Designing a minibinder for a Streptomyces DUF3263 protein

The target is a DUF3263 domain-containing protein from Streptomyces.

Target sequence: MTLPDPEAGSPPPPAGEPAAVPCEPSVLQTIGIRYVLAVAARNLAPSARDRVIREDLGISPTAYFQLLNALLDSVDSLKVDPVTVYRLRRIRDSRREAREGDTP

Starting binder: MRYTEEELARMSEEELVEAIAAAPPEERRRYARAFNRKLDEKYGLRYRIKPSRPFKRLMAKVEKQAGKVPRLRALLDEVLEERRRAQ

Co-folded model of the target and the binder:
């Protein structure tokens, strides 16, 4: 258990307000976010995707998808690549709506 | 098409994302800044989502591997060049 599970729903704002500084992602944050989003956007077969993320970063498919799901709801990801985030959100939301629409 | 700053300020998030997607290269950064300002208005400059533990681990792995892994090296070079051009 090297990775914590993300909590359901949106996290509440921090109790204290952060200083009024620019909320720009760092170089490392930008690279990590672009990497995770780019892998999702390539629509690779599952075995190829899992091989790529293991070879590049040594992360499991479970960890990768937890990261992707969290990033799709992150303001940092919107600042890095809003076009890809919006596209991937539409795909995710369509799948959720299809499941809910099938349930009476 | 090129948008003025006043037009960008009136556009919705979705309209700005579409504008960024269709933007000529010389306008893309300007439109992205307008989108980021709209995010700051919506979420506030004072509000920041705390990085999760998996995200912190991702950053550490990226830092370690970026010089070694061709795909990560390409991203590093791209981001650094973008930051230089923003000066």
């Amino acid at each position: 258990m090297t990775l914590p599970d993300p909590e359901a729903g949106s996290p509440p704002p921090p109790a204290g307000e952060p200083a009024a500084v620019p909320c720009e992602p760092s170089v490392l944050q930008t690279i990590g976010i672009r990497y995770v989003l780019a892998v999702a956007a390539r629509n690779l077969a599952p075995s190829a995707r899992d091989r790529v993320i293991r070879e590049d970063l040594g992360i499991s498919p479970t960890a990768y998808f937890q990261l992707l799901n969290a990033l799709l709801d992150s303001v940092d990801s919107l600042k890095v690549d809003p076009v890809t985030v919006y596209r991937l959100r539409r795909i995710r939301d369509s799948r959720r709506e299809a499941r809910e629409g099938d349930t009476p | 098409m090129r948008y003025t700053e006043e037009e960008l300020a009136r556009m919705s998030e979705e309209e700005l994302v579409e504008a960024i997607a269709a933007a000529p290269p010389e306008e893309r950064r300007r439109y992205a800044r307008a989108f980021n300002r709209k995010l700051d208005e919506k979420y506030g400059l004072r509000y920041r989502i705390k990085p999760s533990r998996p995200f912190k681990r991702l950053m550490a792995k990226v830092e370690k591997q970026a010089g070694k892994v061709p795909r990560l090296r390409a991203l590093l070079d791209e981001v650094l060049e973008e930051r230089r051009r923003a000066q």

Every structure and binding outcome here is a prediction from a computed interface, not a measurement.

What happens when the starting binder takes I20Y, R46W and P54L?

Prediction: Predicted affinity falls, so the start remains the running best. Y20 lies against target V83 as isoleucine did, loop residue W46 reaches target P13, and L54 in helix 4 adds target A63 and Q66 to proline's contact with L67. These added contacts do not explain the loss.

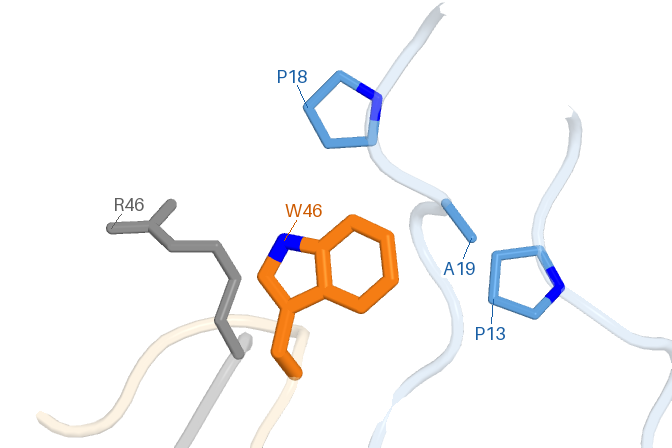
R46W near target P13, P18 and A19, with the old side chain gray, the new one orange and the target's residues blue. The close-ups each come from a single predicted structure, whose polar contacts are dashed; the discussion ignores those that don't recur across predictions.

How does a mutant with R57K and M59I, both in helix 4, compare?

Prediction: Predicted affinity rises, and this becomes the running best. Neither arginine nor lysine at 57 holds a steady contact, while I59 keeps methionine's partners, target L28 and Q29. Elsewhere, binder Y47 meets target V75 and binder V62 meets target L28, though binder R83 loses hydrogen bonds. The less flexible isoleucine may seat the helix better, but neither replacement is tested alone.

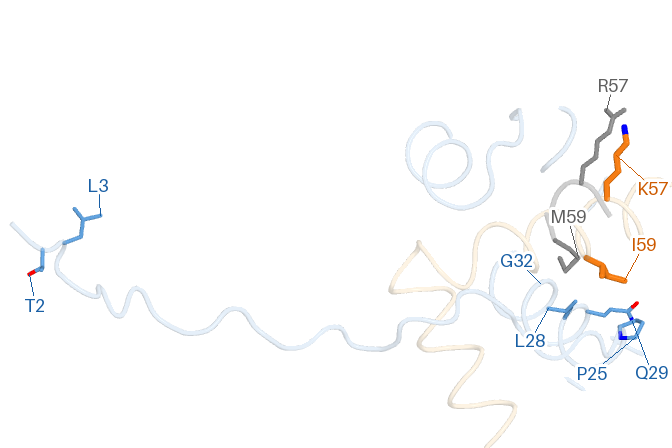
M59I and R57K, with target P25, L28, Q29 and G32.

What does A32R do in helix 3?

Prediction: Predicted affinity holds about level, and the running best stands. Alanine has no steady partner, whereas arginine hydrogen-bonds to the backbone of target K79 and V80. Those bonds may only repay the cost of immobilizing a long, well-solvated side chain.

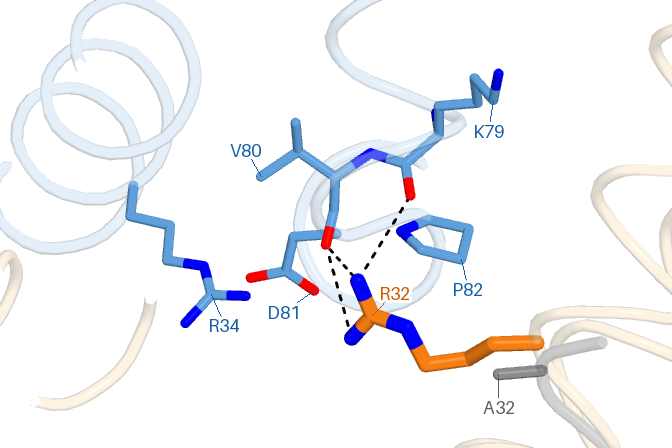
A32R with target K79, V80, D81 and P82.

What follows from E13Y, L39Y and E82M together?

Prediction: Predicted affinity falls sharply, and the mutant is dropped. Y13 gives up the hydrogen bond to target Y86, and uncharged M82 cannot keep the salt bridge to target R34. In helix 3, Y39 touches target V75 and K79 where leucine touched L78 and K79. Losing polar anchors at both ends of the interface plausibly contributes.

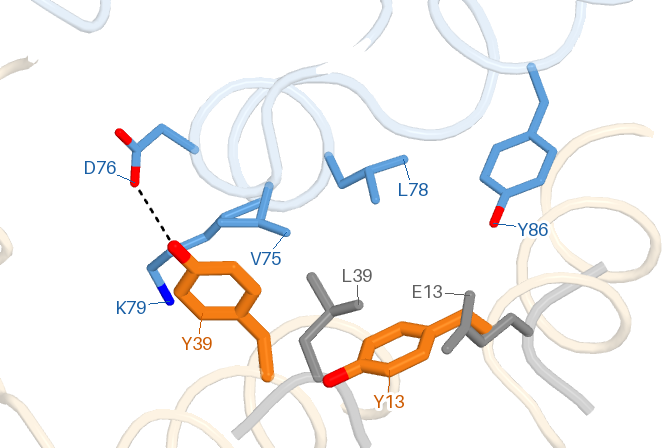
L39Y and E13Y, with target V75, L78, K79 and Y86.

Does E18L in helix 2 matter?

Prediction: There is little change in predicted affinity, so E18 stays. Glutamate only grazes target R90 and leucine finds no steady partner, suggesting that this position lies outside the working interface.

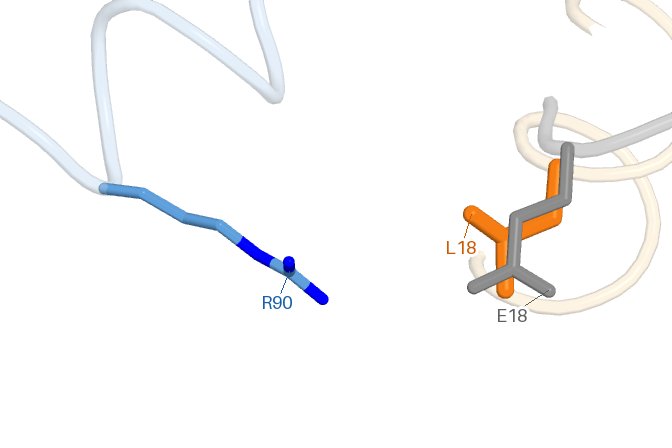
E18L and target R90.

What about V79S in helix 5?

Prediction: This single replacement lowers predicted affinity and is discarded. Valine rests against target T30, I31 and R34, which serine hardly reaches, and neighboring binder L80 loses target V27. The site appears to need more nonpolar bulk than a small hydroxyl-bearing side chain supplies.

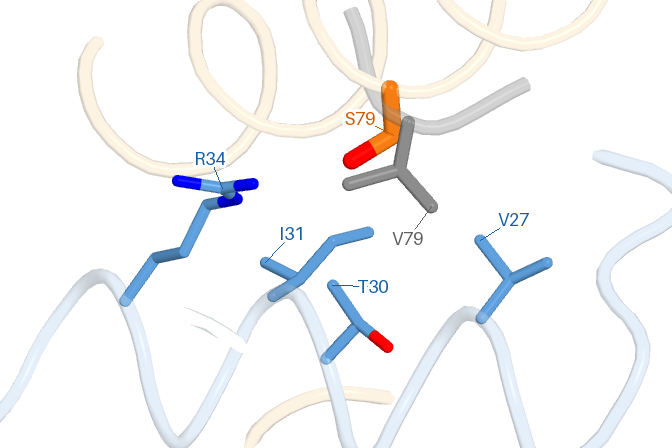
V79S with target V27, T30, I31 and R34.

How does the running best respond to E14D, I49L and K61R?

Prediction: Predicted affinity is essentially unchanged, and none is kept. D14 loses the salt bridge to target R90 but hydrogen-bonds to target Y86, as binder E13 stops doing so. Loop residue L49 merely brushes target D76. R61 keeps target I59 and adds L57 and a hydrogen bond to the G58 backbone. Gains and losses may cancel.

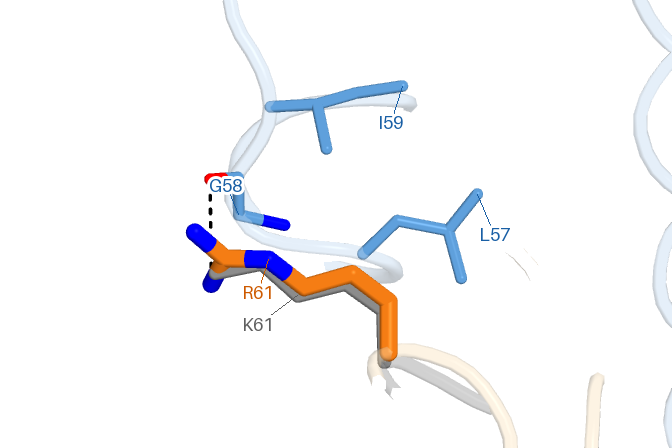
K61R with target L57, G58 and I59.

What is the effect of P54Y, K61M and L72Y?

Prediction: Predicted affinity falls, leaving the running best in place. Each new side chain reaches further: Y54 to target A70, L71 and S74, M61 to target G32, V36 and L57, and Y72 to target I31. However, the binder shifts, separating its F55 from target L71 and its V69 from target D56. The extra bulk may displace helices that already fit.

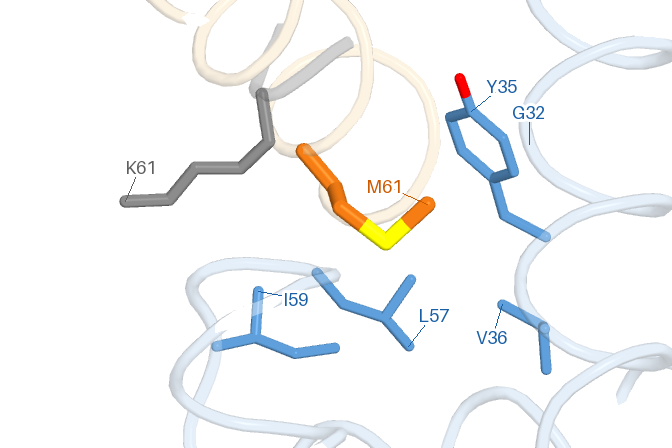
K61M with target G32, V36, L57 and I59.

Where do I20D and L72I lead?

Prediction: They lead to a fall in predicted affinity and are set aside. I72 in helix 5 keeps target Y35 and adds D56. D20 in helix 2 still touches target V83, but now puts a charge against a nonpolar side chain. That mismatch may explain why binder A21 loses V83 and binder N36 and D40 lose target K79.

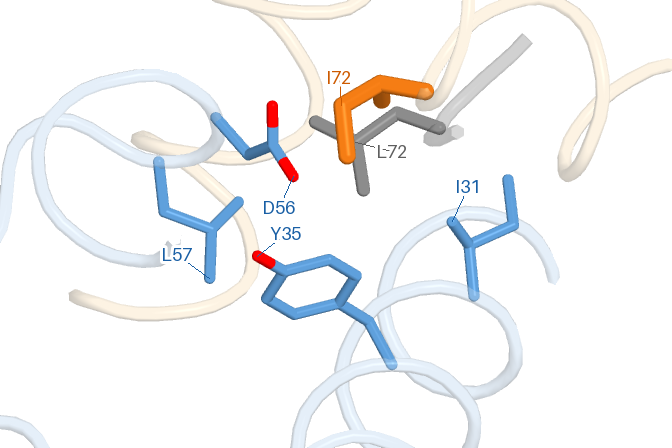
L72I with target I31, Y35, D56 and L57.

What if V62F is paired with L76V?

Prediction: Predicted affinity falls, so both original residues stay. F62 has valine's partners, target L28 and I31, while the shorter V76 keeps target I31 but loses V21. Binder V79 also parts from target T30 and R34. Enlarging one side chain and shrinking the other may upset how helices 4 and 5 enclose target I31.

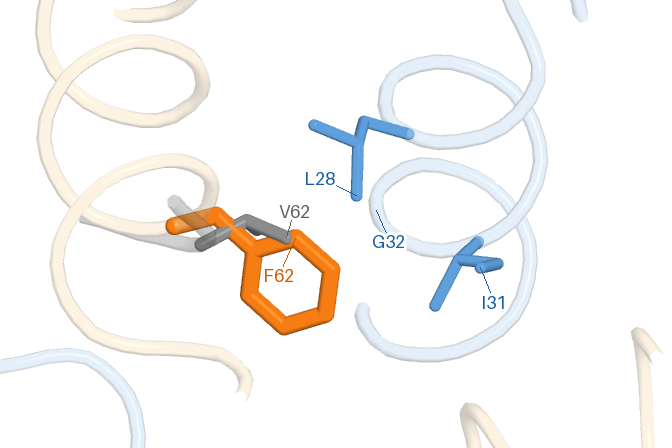
V62F with target L28, I31 and G32.

How does a mutant carrying E13V and F55Y fare?

Prediction: Its predicted affinity falls, and it is not retained. V13 touches target Y86 but cannot offer glutamate's hydrogen bond. Y55 keeps target L71, trades S74 for Q29 and I33, and hydrogen-bonds to Q29. The missing bond to Y86 is a possible cause, though a cost from tyrosine's hydroxyl cannot be excluded.

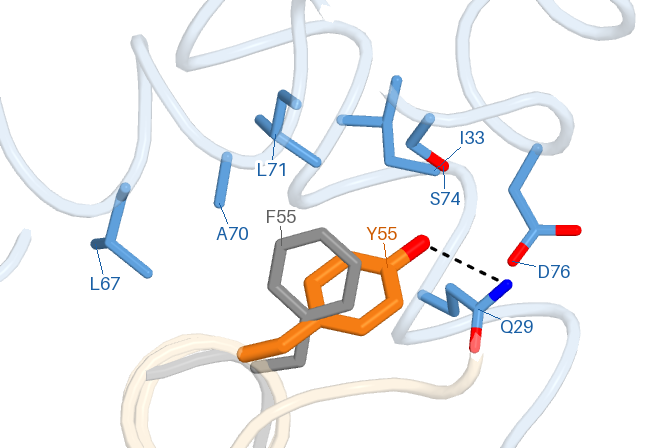
F55Y with target Q29, I33, L71 and S74.

What comes of E18K, P51E and F55L?

Prediction: Predicted affinity barely moves, and the running best is unchanged. K18 brings a positive charge near target R90, and loop position 51 stays out of steady contact. L55 lies against target I33 and L71 instead of L71 and S74, suggesting that an aliphatic side chain can stand in for the ring.

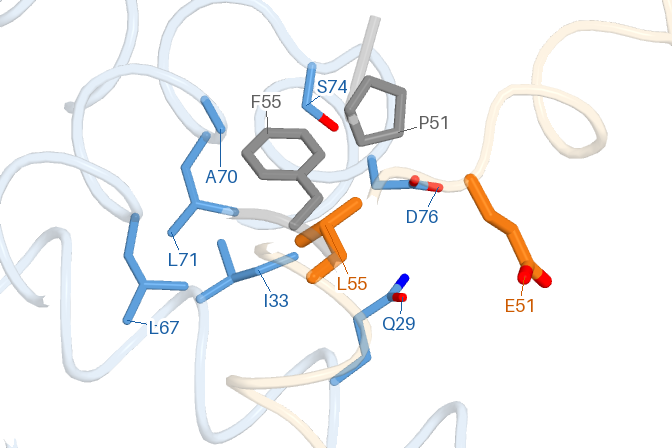
F55L and P51E, with target I33, L67, L71 and S74.

What does L58P do in helix 4?

Prediction: Predicted affinity falls steeply, and leucine stays. It sits against target G32 and L67, whereas the proline mutant has no reliably modelled placement. Proline lacks both leucine's reach and the backbone hydrogen a helix needs, so it probably disrupts packing and helix together.

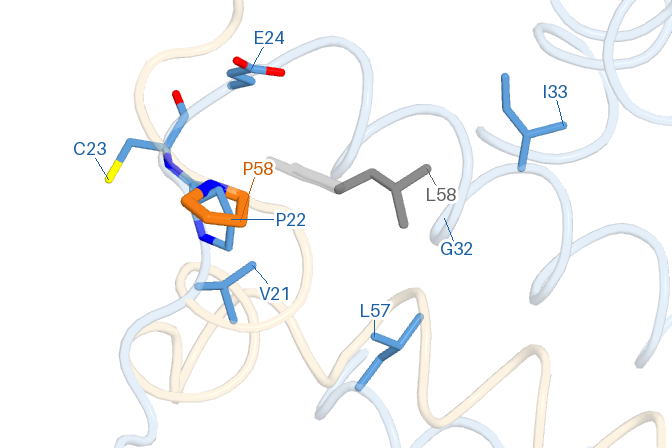
L58P laid onto the earlier design's pose, with target G32, I33 and L57.

What happens with P54K, V69S and V79I?

Prediction: Predicted affinity falls, and the mutant is passed over. K54 only skims the target around L67, much like proline. Loop residue S69 adds a hydrogen bond to target D56, and I79 keeps target T30, I31 and R34. These contacts give no clear cause, although elsewhere binder Y47 loses target V75 and binder V62 loses target L28.

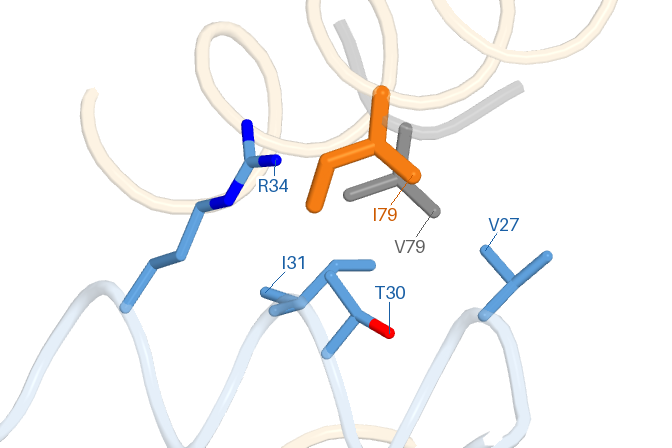
V79I with target V27, T30, I31 and R34.

How do A21R, E63D and V69K act together?

Prediction: A large fall in predicted affinity rules the set out. Beforehand, binder A21 touches target V83, E63 touches target L28 and V69 touches target D56. Afterward, the binder cannot be placed with confidence. Arginine may crowd alanine's site, and aspartate is shorter and less helix-friendly than glutamate, but the cause remains unresolved.

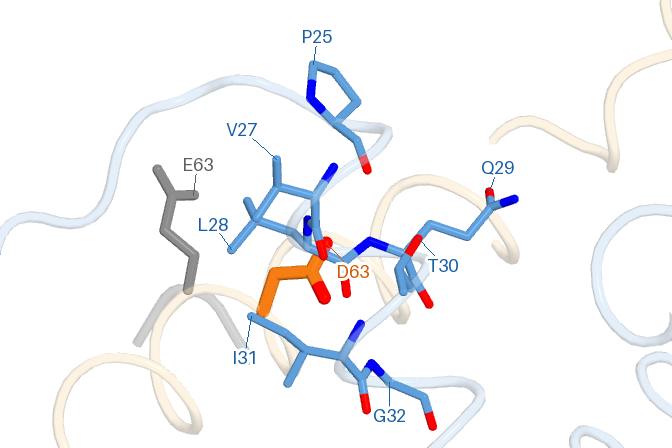
E63D laid onto the earlier design's pose, with target V27, L28 and Q29.

What results from V17T, F55M and R73H?

Prediction: Predicted affinity falls heavily, and the running best remains. T17 in helix 2 keeps target P82 and Y86 but loses V83, and the binder shifts position. M55 meets target I33 and L71, like the tolerated leucine, and position 73 has no steady contact either way. Suspicion therefore rests on threonine's hydroxyl entering a nonpolar patch, though it is not tested alone.

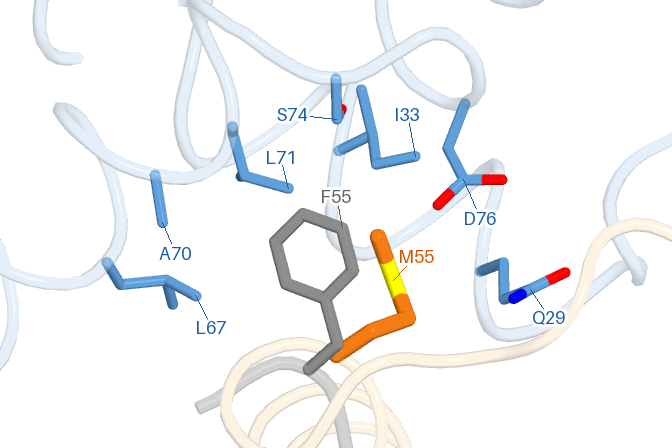
F55M with target I33, L67, L71 and S74.

What do E14Q, F35W and I59G do?

Prediction: Predicted affinity falls, so all three are left behind. W35 in helix 3 keeps target L78 and P82, adding Y86 and a hydrogen bond to the L78 backbone. But Q14 loses the salt bridge to target R90 and most contact with Y86, and G59 scarcely meets target L28 and Q29. Glycine may also loosen helix 4.

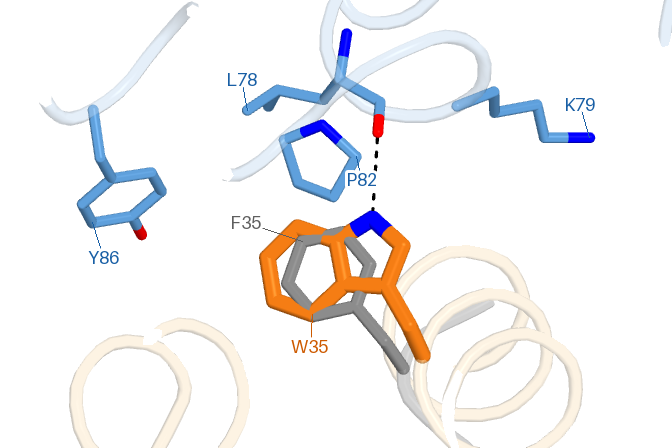
F35W with target L78, K79, P82 and Y86.

What does Y47N do in the loop between helices 3 and 4?

Prediction: Predicted affinity rises, making this the running best. Tyrosine lies against target V75 and K79 and hydrogen-bonds to K79. With asparagine, the binder's backbone hydrogen-bonds to that of target V75. Binder R48 now reaches target V75 and D76, and binder I49 reaches target I33. The smaller residue probably lets the loop settle closer, outweighing a few contacts lost along helix 4.

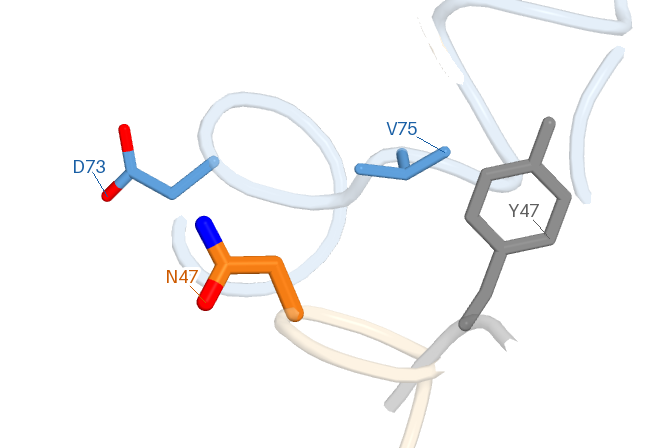
Y47N with target D73 and V75.

How does this running best respond to F55W, K61Q and Q65K in helix 4?

Prediction: Predicted affinity rises, and the mutant becomes the running best. W55 keeps phenylalanine's current partners, target Q29 and L67, and adds I33. Q61 keeps target L57 but loses I59, and K65 trades firm contact with target L57 for a light touch along E55 to G58. Tryptophan's broader ring may fill its site better, though credit cannot be assigned to one replacement.

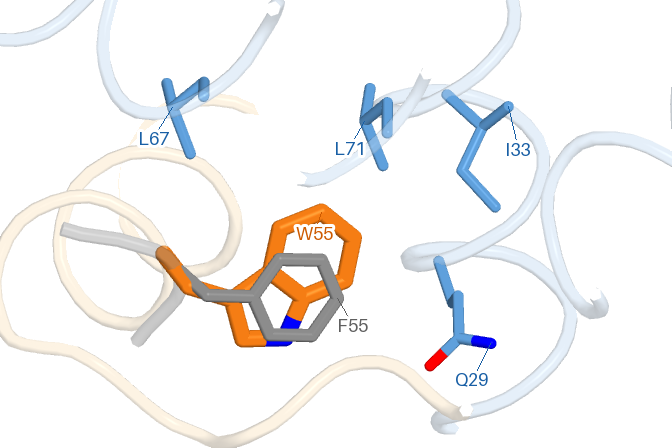
F55W with target Q29, I33, L67 and L71.

The best design overall carries Y47N, F55W, R57K, M59I, K61Q and Q65K. Its interface is confidently modelled, and its predicted affinity is far above the start's.

Final binder: MRYTEEELARMSEEELVEAIAAAPPEERRRYARAFNRKLDEKYGLRNRIKPSRPWKKLIAQVEKKAGKVPRLRALLDEVLEERRRAQ

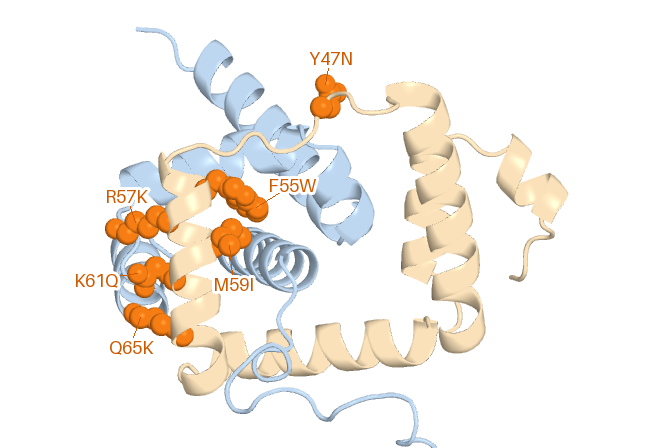
The final complex, with the target pale blue, the binder pale orange and the side chains that differ from the start as orange spheres.

For this target, the predictions favor nonpolar packing flanked by polar anchors. In binder helices 4 and 5, they favor a large hydrophobe at 55 against target I33 and L67, leucine at 58 over target G32, and aliphatic side chains at 59, 62, 72, 76 and 79 along target V27, L28, I31 and Y35. In helices 2 and 3, they favor keeping nonpolar V17, I20, A21, F35 and L39 against target L78, P82 and V83. Between these regions, asparagine at 47 helps the loop meet target V75 and D76.

Acidic binder residues supply the anchors: E13 to target Y86, D40 to target K79, and E78 and E82 to target R34. The clearest things to avoid are proline at 58 and serine at 79. Mutants with several replacements also caution against polar residues at 17, 20 and 21, glycine at 59, and extra bulk at 54, 62 and 72. Added contacts alone, as with A32R, need not raise predicted affinity.